Student: The target is an SGNH hydrolase-type esterase domain-containing protein. Its site is a mostly helical surface, with hydrophobic side chains bordered by arginines and other polar residues.

The target sequence: MEDRKLRIAAVGDELLAGLGDPRALGWLGRVLARTPQDGITLECYALPCPQEGTEGLAARWLDEAGRRFGNNHENRLVIGLSGRDVEFGLSTARSRLNLANILDSASQNKIEVFVVGPPPSLDPSQNRRLGELNTAFADVTTRRKHLYVDTFSPLLNHEQWRQDLAANGGTPGQAGYGLMAWLVLHRGWFQWLGMAAPE

The starting minibinder, 89 residues long: HRHRNRHEQLKRRQEELLGNPEDRKEYKRLQKEMRKVKRIIRRLNRKNKENEDDGDEEKTKRLEKELDEAYQALFGLYSLIWQYIVADF

Backbone model:
């Protein structure tokens, strides 16, 4: 029997890489570990780039993801977003445009996209800007009929999330990446892959 | 080095919790509640799919609101259960 063959390229910064995770999985590794492969052969190639916002991502993703794609595969993109654009001082309008361009280019190339939005930080001022950014990213993504996972809203006032960030100097640790993975798994991951959720 | 020690600390804490009868009882209770919410979500998804051809916009909005509420409940239950499963995650 022929299995579906999927290749996922995943792009993002250190948050995608799982920086700070004692298990070295991040949220992506945990999601993949819980993705059954009955009738599907899933390959995922993580392509994190340190210190990268949406301008850098827009400049490199197609070339780098394209090198991982295959002729006889369903080729798909996962984007792990962070608060890097806010840290760099980009306006929300500029960040929104950058993501729109990435998504439009992906659609042009018939690449289905799954976007994981930026989670909150411990800084209330940054979180006001991240909240605006999260709203803009969700709007851009859903209008283009790509799937978006909001990690900001559920985690903003989440006590375990905040405690984990505080314990890890502002980055997630094992608990924080687990919370992100849970949101991804339960807010569209299996729907996006066209498979039934386990259990 | 510090990151690896933290994993072992979480694992020890999890083992301590599951060694306590009251905590084991709470863990099993949360598992049961999570299964109930997941069953509700599956039922709502089935109703939403069945409603797709009817084009009833108000029923669709109601079902999607109920689904969002169920997913919020599921995340709340996960937040309560995570310390019993964190080392496995």
């Amino acid at each position: 029997m022929e299995d579906r063959k999927l290749r996922i390229a995943a792009v993002g910064d250190e948050l995608l890489a799982g920086l700070g995770d004692p298990r070295a999985l991040g949220w992506l590794g945990r999601v993949l570990a819980r993705t059954p492969q009955d009738g599907i052969t899933l390959e995922c190639y993580a392509l994190p780039c340190p210190q990268e916002g949406t301008e850098g991502l827009a400049a490199r993703w197609l070339d780098e993801a394209g090198r991982r794609f295959g002729n006889n595969h369903e080729n798909r993109l996962v984007i792990g977003l962070s608060g890097r654009d806010v840290e760099f001082g980009l306006s929300t309008a500029r960040s929104r445009l950058n993501l729109a361009n990435i998504l439009d280019s992906a659609s042009q190339n018939k690449i289905e996209v799954f976007v994981v939005g930026p989670p909150p930080s411990l800084d209330p001022s940054q979180n006001r800007r991240l909240g605006e950014l999260n709203t803009a990213f969700a709007d851009v993504t859903t209008r283009r009929k790509h799937l978006y996972v909001d990690t900001f809203s559920p985690l903003l006032n989440h006590e375990q999330w905040r405690q984990d960030l505080a314990a890890n100097g502002g980055t997630p640790g094992q608990a924080g990446y687990g919370l992100m993975a849970w949101l991804v798994l339960h807010r569209g991951w299996f729907q996006w892959l066209g498979m039934a959720a386990p259990e | 080095h510090r990151h690896r020690n933290r994993h072992e600390q979480l694992k020890r804490r999890q083992e301590e919790l599951l060694g306590n009868p009251e905590d084991r009882k709470e863990y099993k209770r949360l598992q049961k509640e999570m299964r109930k919410v997941k069953r509700i979500i599956r039922r709502l998804n089935r109703k939403n799919k069945e409603n797709e051809d009817d084009g009833d916009e108000e029923k669709t909005k109601r079902l999607e609101k109920e689904l969002d509420e169920a997913y919020q409940a599921l995340f709340g239950l996960y937040s309560l259960i995570w310390q019993y499963i964190v080392a496995d995650f």

Tutor: The structures and binding effects we discuss are all computed predictions, not measurements. Each design is compared with the incumbent, the best one so far.

Student: How would you classify the replacement F75Y: enhancing, neutral or detrimental?

Tutor: Detrimental, by prediction. Phe75, in the binder's third helix, sits among the target's Pro154, Leu155, His158, Leu179, Trp182 and Leu183. Tyrosine adds a hydroxyl that this largely greasy pocket may struggle to accommodate. That is an inference, since the variant has no reliable modelled placement.

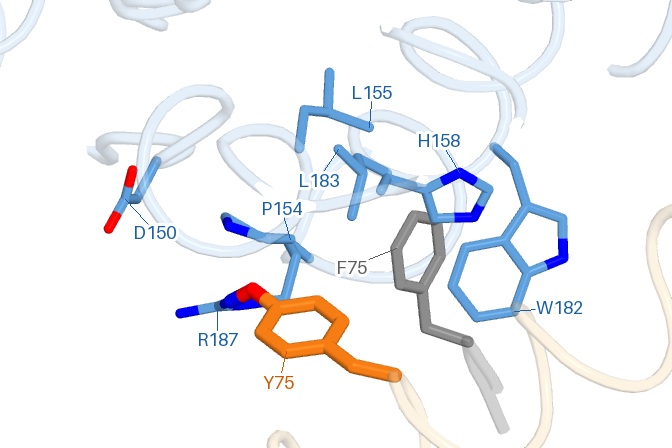
F75Y near target Pro154, Leu155, His158, Trp182 and Leu183, with the old side chain gray, the new one orange and target residues blue. Throughout, dashed lines are the polar contacts of just the one model drawn; a bond that most other predictions lack is treated as absent in the text.

Student: Is W82N worth pursuing for binding?

Tutor: No, it is predicted to bind far worse. The binder's Trp82, also in helix three, rests against target Gln160 and Ala175. Small, polar asparagine probably cannot cover the same surface, and the resulting complex is uncertain.

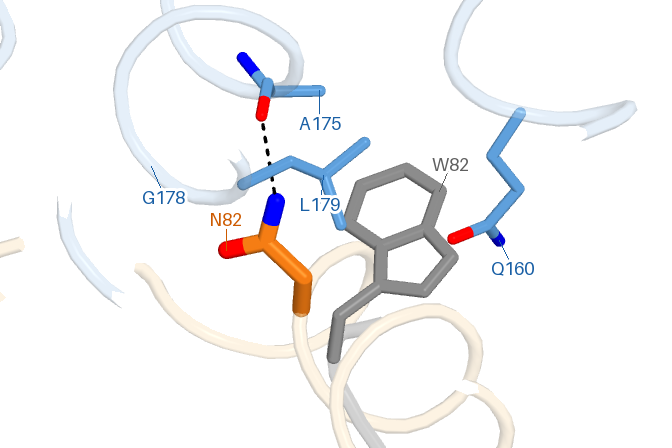
W82N with target Gln160, Ala175, Gly178 and Leu179.

Student: Is it true that R42G+Y78Q would leave binding unaffected?

Tutor: No, predicted binding drops sharply, with no dependable pose. Binder Arg42, in helix two, only grazes target Glu199. Binder Tyr78, in helix three, lies against target Leu179 and Trp182 and hydrogen-bonds to the Gly178 backbone. Glutamine may suit that hydrophobic patch poorly, while glycine can loosen a helix. This design alone cannot separate the two.

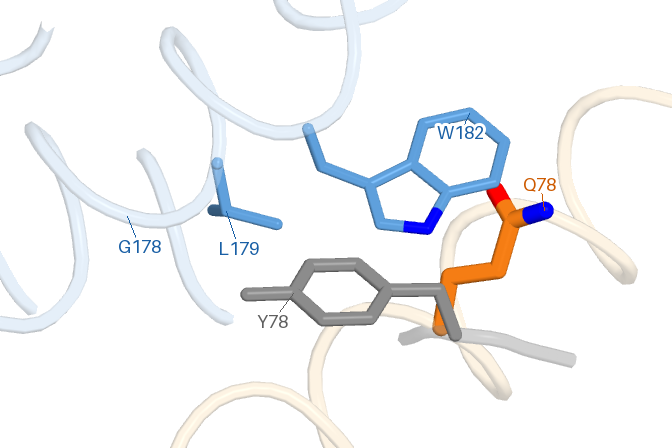
Y78Q with target Gly178, Leu179 and Trp182.

Student: Is L74V enhancing, neutral or detrimental?

Tutor: Detrimental in the model. Leu74, on the binder's third helix, leans on target His186. Valine is shorter and less comfortable in helices, so reach or helix stability may suffer, though the variant's placement is too uncertain to tell.

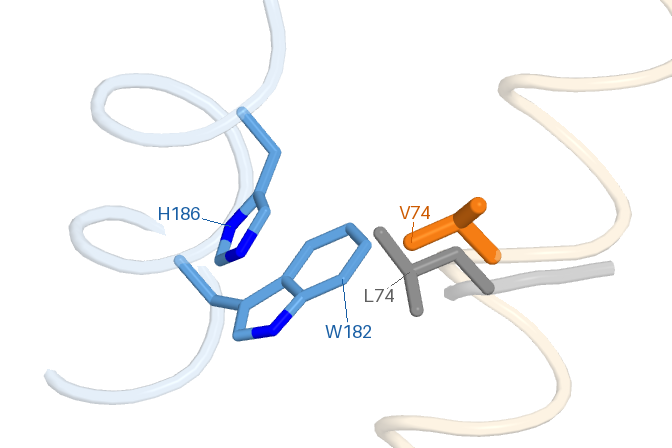
L74V with target Trp182 and His186.

Student: Is R42G worth pursuing alone?

Tutor: Not for binding, which is predicted to stay about the same. The faint touch on target Glu199 gives way to no lasting contact. This points to Y78Q as the likely cause of the pair's drop. The starting design remains the incumbent.

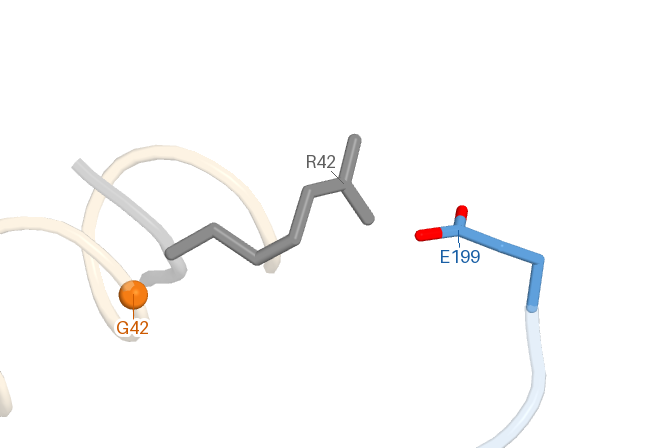
R42G with target Glu199.

Student: Would R6E leave binding unaffected?

Tutor: No, binding is expected to rise, and this design becomes the incumbent. Arg6, in the binder's first helix, hardly reaches target Ala167. Glu6 settles against target Pro22, Gly173 and Gln174 and hydrogen-bonds to the Gln174 backbone. Those gains apparently outweigh having another negative charge, target Asp164, nearby.

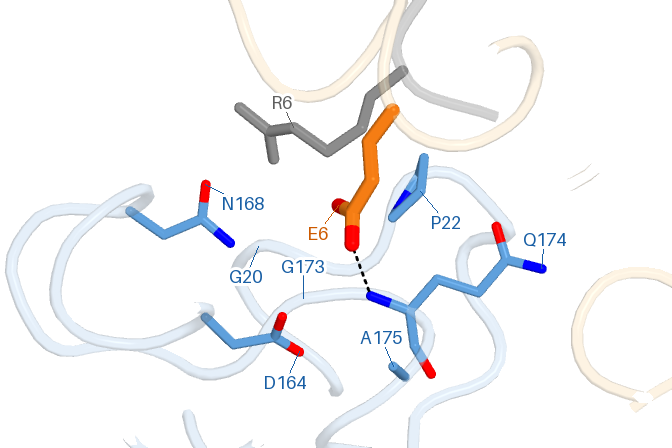
R6E with target Pro22, Asp164, Gly173 and Gln174.

Student: With Glu6 carried forward, how do you classify S79T?

Tutor: Detrimental to predicted affinity. In binder helix three, serine and threonine both touch target His158 and hydrogen-bond to it, so the contacts don't explain the loss. Threonine's branching may fit the helix or the available space less well.

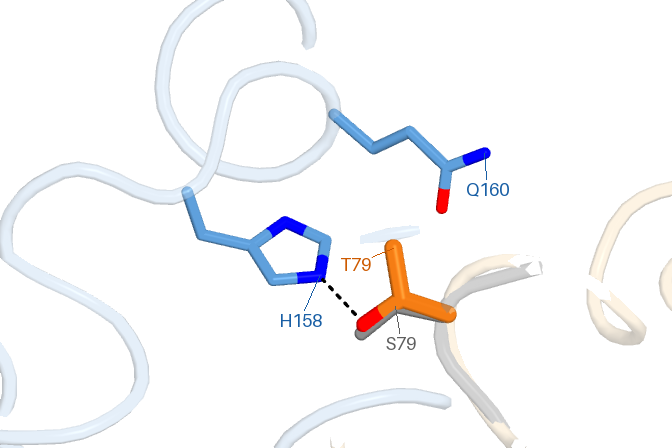
S79T with target His158 and Gln160.

Student: Is S79K worth pursuing?

Tutor: No, its computed binding is far worse, and it cannot be placed with confidence. Binder Ser79 fits closely against target His158. Long, charged lysine probably crowds that spot and gives up serine's hydrogen bond.

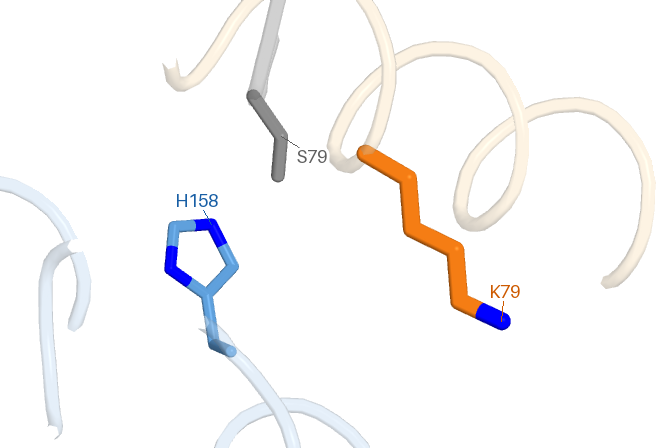
S79K laid onto the earlier design's pose, with target His158.

Student: Is it true that F89R would make no difference?

Tutor: No, predicted binding falls steeply. Phe89, in the binder's terminal loop, nestles among target Arg30, Arg34, Gly178, Ala181, Trp182 and Leu185, its backbone hydrogen-bonding to Arg30. No trustworthy pose emerges for the variant. Presumably a positive charge is unwelcome in a hydrophobic pocket lined by arginines.

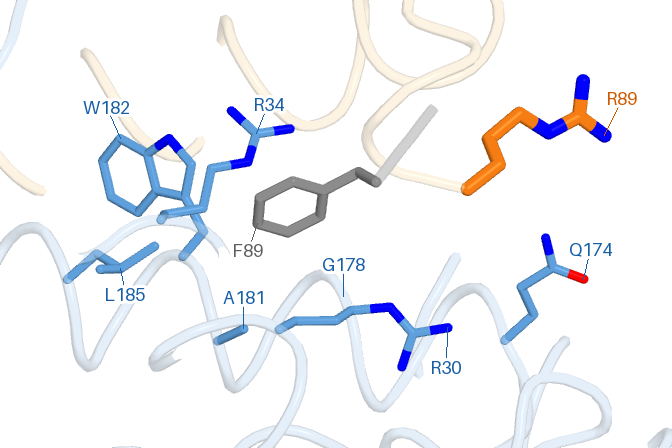
F89R with target Arg30, Arg34, Ala181, Trp182 and Leu185.

Student: Does H7Q count as enhancing, neutral or detrimental?

Tutor: Detrimental, the model says. His7, in binder helix one, packs against target Arg23 and Gln174 and hydrogen-bonds to the latter. Glutamine keeps the bond but loses the packing, suggesting that the ring's surface matters.

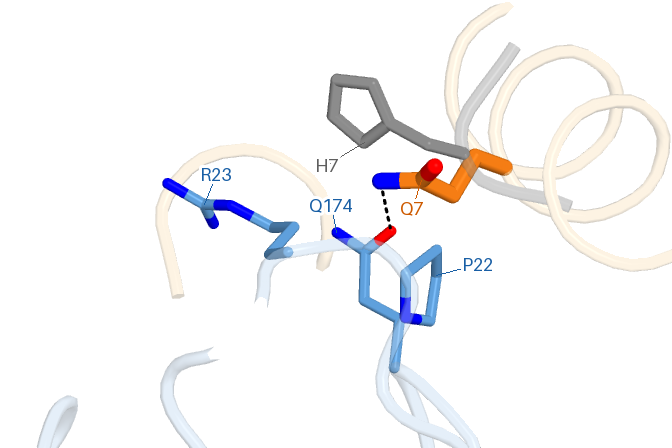
H7Q with target Pro22, Arg23 and Gln174.

Student: Does D88K merit pursuing?

Tutor: No, it is expected to bind worse. At the end of binder helix three, either residue hydrogen-bonds to target Arg34 through its backbone, so direct contacts offer no explanation. Longer-range repulsion between lysine and the target's arginines is one possibility.

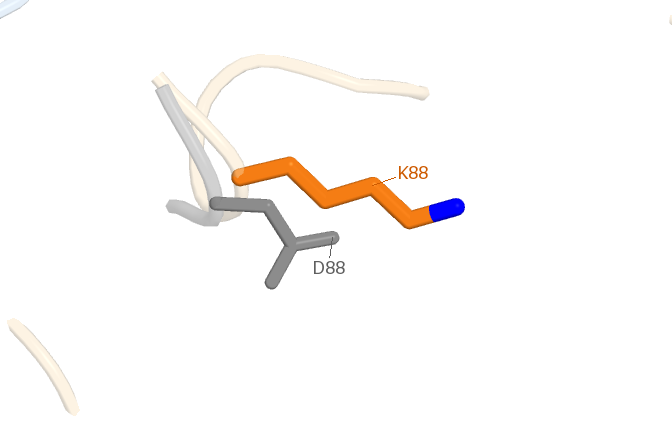
D88K, with no target residue close enough to be drawn.

Student: Would binding be unaffected by E6D?

Tutor: No, modelled binding drops, so Glu6 stays. Binder Asp6 merely brushes target Asn168, losing glutamate's packing and its bond to the target's Gln174 backbone. Elsewhere, binder Phe89 loses contact with target Ala181 and Leu185. The charge is the same, so glutamate's extra reach seems to be what counts.

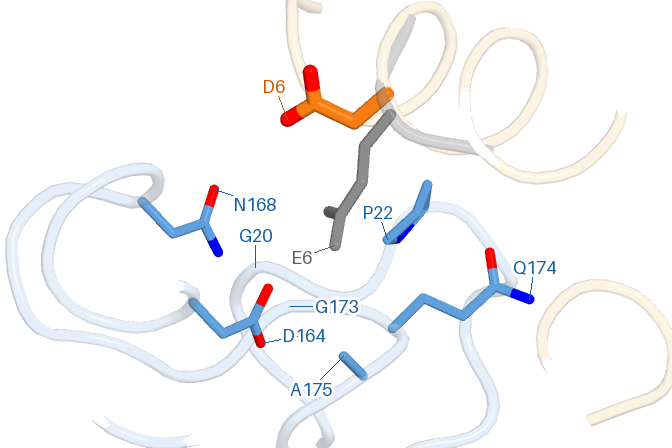
E6D with target Pro22, Asn168, Gly173 and Gln174.

Student: How would you classify Y78M+F89W?

Tutor: Strongly enhancing, by prediction, and both replacements enter the incumbent. Binder Met78 keeps tyrosine's contacts with target Leu179 and Trp182. Binder Trp89 occupies phenylalanine's pocket. It no longer packs against target Arg30 here, but keeps the backbone bond to it and adds one to target Arg23. Target Leu179 also trades contact with binder Phe75 for binder Trp82.

The larger ring may fill the pocket better, and flexible methionine may adapt well to its patch, but neither replacement appears alone, so the credit belongs to the pair.

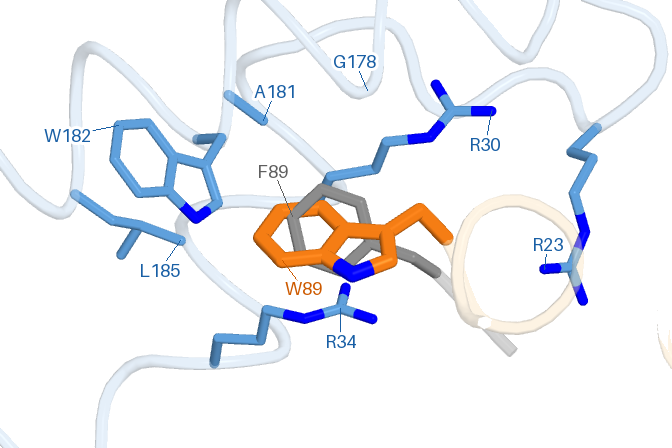
F89W with target Arg23, Arg30, Arg34, Ala181, Trp182 and Leu185.

Student: Is W89G worth pursuing?

Tutor: No, predicted binding is far worse, and the binder's position becomes unclear. Glycine has no side chain to lay against target Ala181, Trp182 and Leu185. Taken with F89R, this suggests that the pocket needs aromatic bulk and that backbone bonds alone are insufficient.

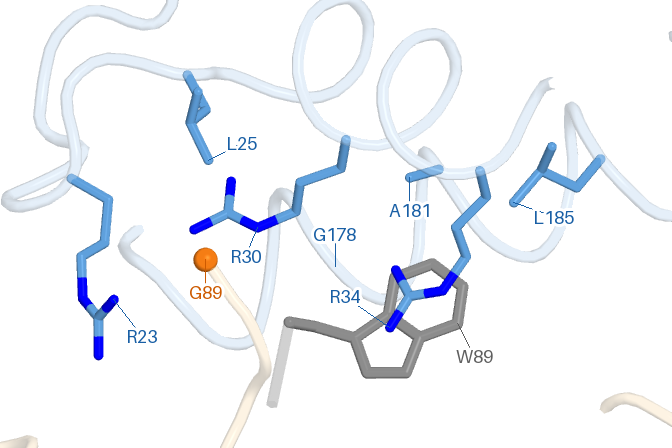
W89G with target Arg23, Arg30, Arg34, Ala181 and Leu185.

Student: Is it true that Q83P would leave binding unaffected?

Tutor: No, computed binding rises, making this the incumbent. Gln83, in binder helix three, has no persistent target contact, and proline only skims target Gln160. The other changes lie elsewhere: binder Glu6 gains a hydrogen bond to the target's Ala175 backbone, binder Asp68 regains a salt bridge with target Arg187, and binder Phe75 meets target Leu179 again, while binder Trp82 loses its packing against Ala175.

Proline usually disrupts helices. Here it might bend this one into a better fit, but that is conjecture.

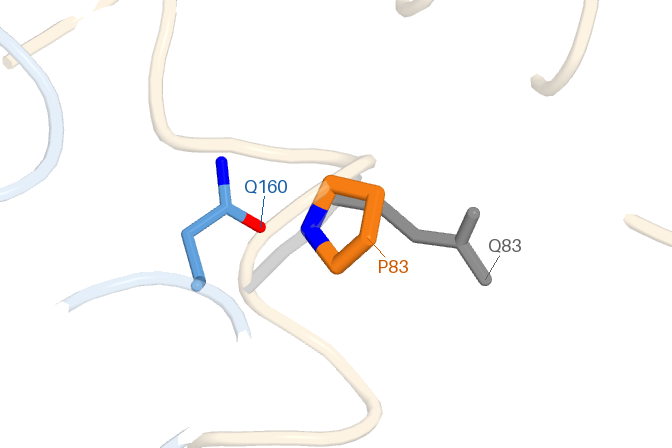
Q83P with target Gln160.

Student: Which design is best overall?

Tutor: The one carrying R6E+Y78M+Q83P+F89W, which is predicted to bind far better than the start and has a confidently modelled interface.

Its sequence: HRHRNEHEQLKRRQEELLGNPEDRKEYKRLQKEMRKVKRIIRRLNRKNKENEDDGDEEKTKRLEKELDEAYQALFGLMSLIWPYIVADW

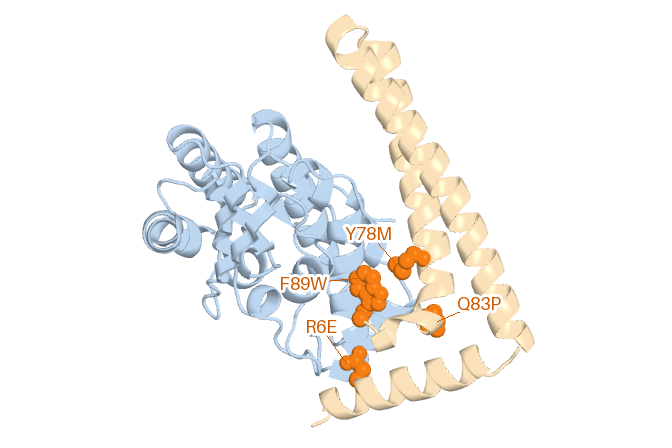
The whole final complex, with the target pale blue, the binder pale orange and side chains that differ from the start as orange spheres.

Student: So what does this target want from a binder?

Tutor: The predictions favor a hydrophobic face along the binder's third helix and tail, laid against the target helix bearing Leu179 and Trp182. On the binder, that means leucine at 74, phenylalanine at 75, tryptophan at 82, a hydrophobic residue at 78 and a large aromatic at 89, with Met78 and Trp89 the best pairing seen.

Around that core, they favor a small serine at 79 for target His158, and glutamate at 6 and histidine at 7 for the region around target Gln174. They also prefer aspartate to lysine at binder position 88 and, in this setting, proline at 83.

They disfavor making the core residues smaller or more polar, enlarging position 79, shortening the glutamate at 6, removing the ring at 7, and putting positive charge at the binder's tail, where the target presents its own arginines.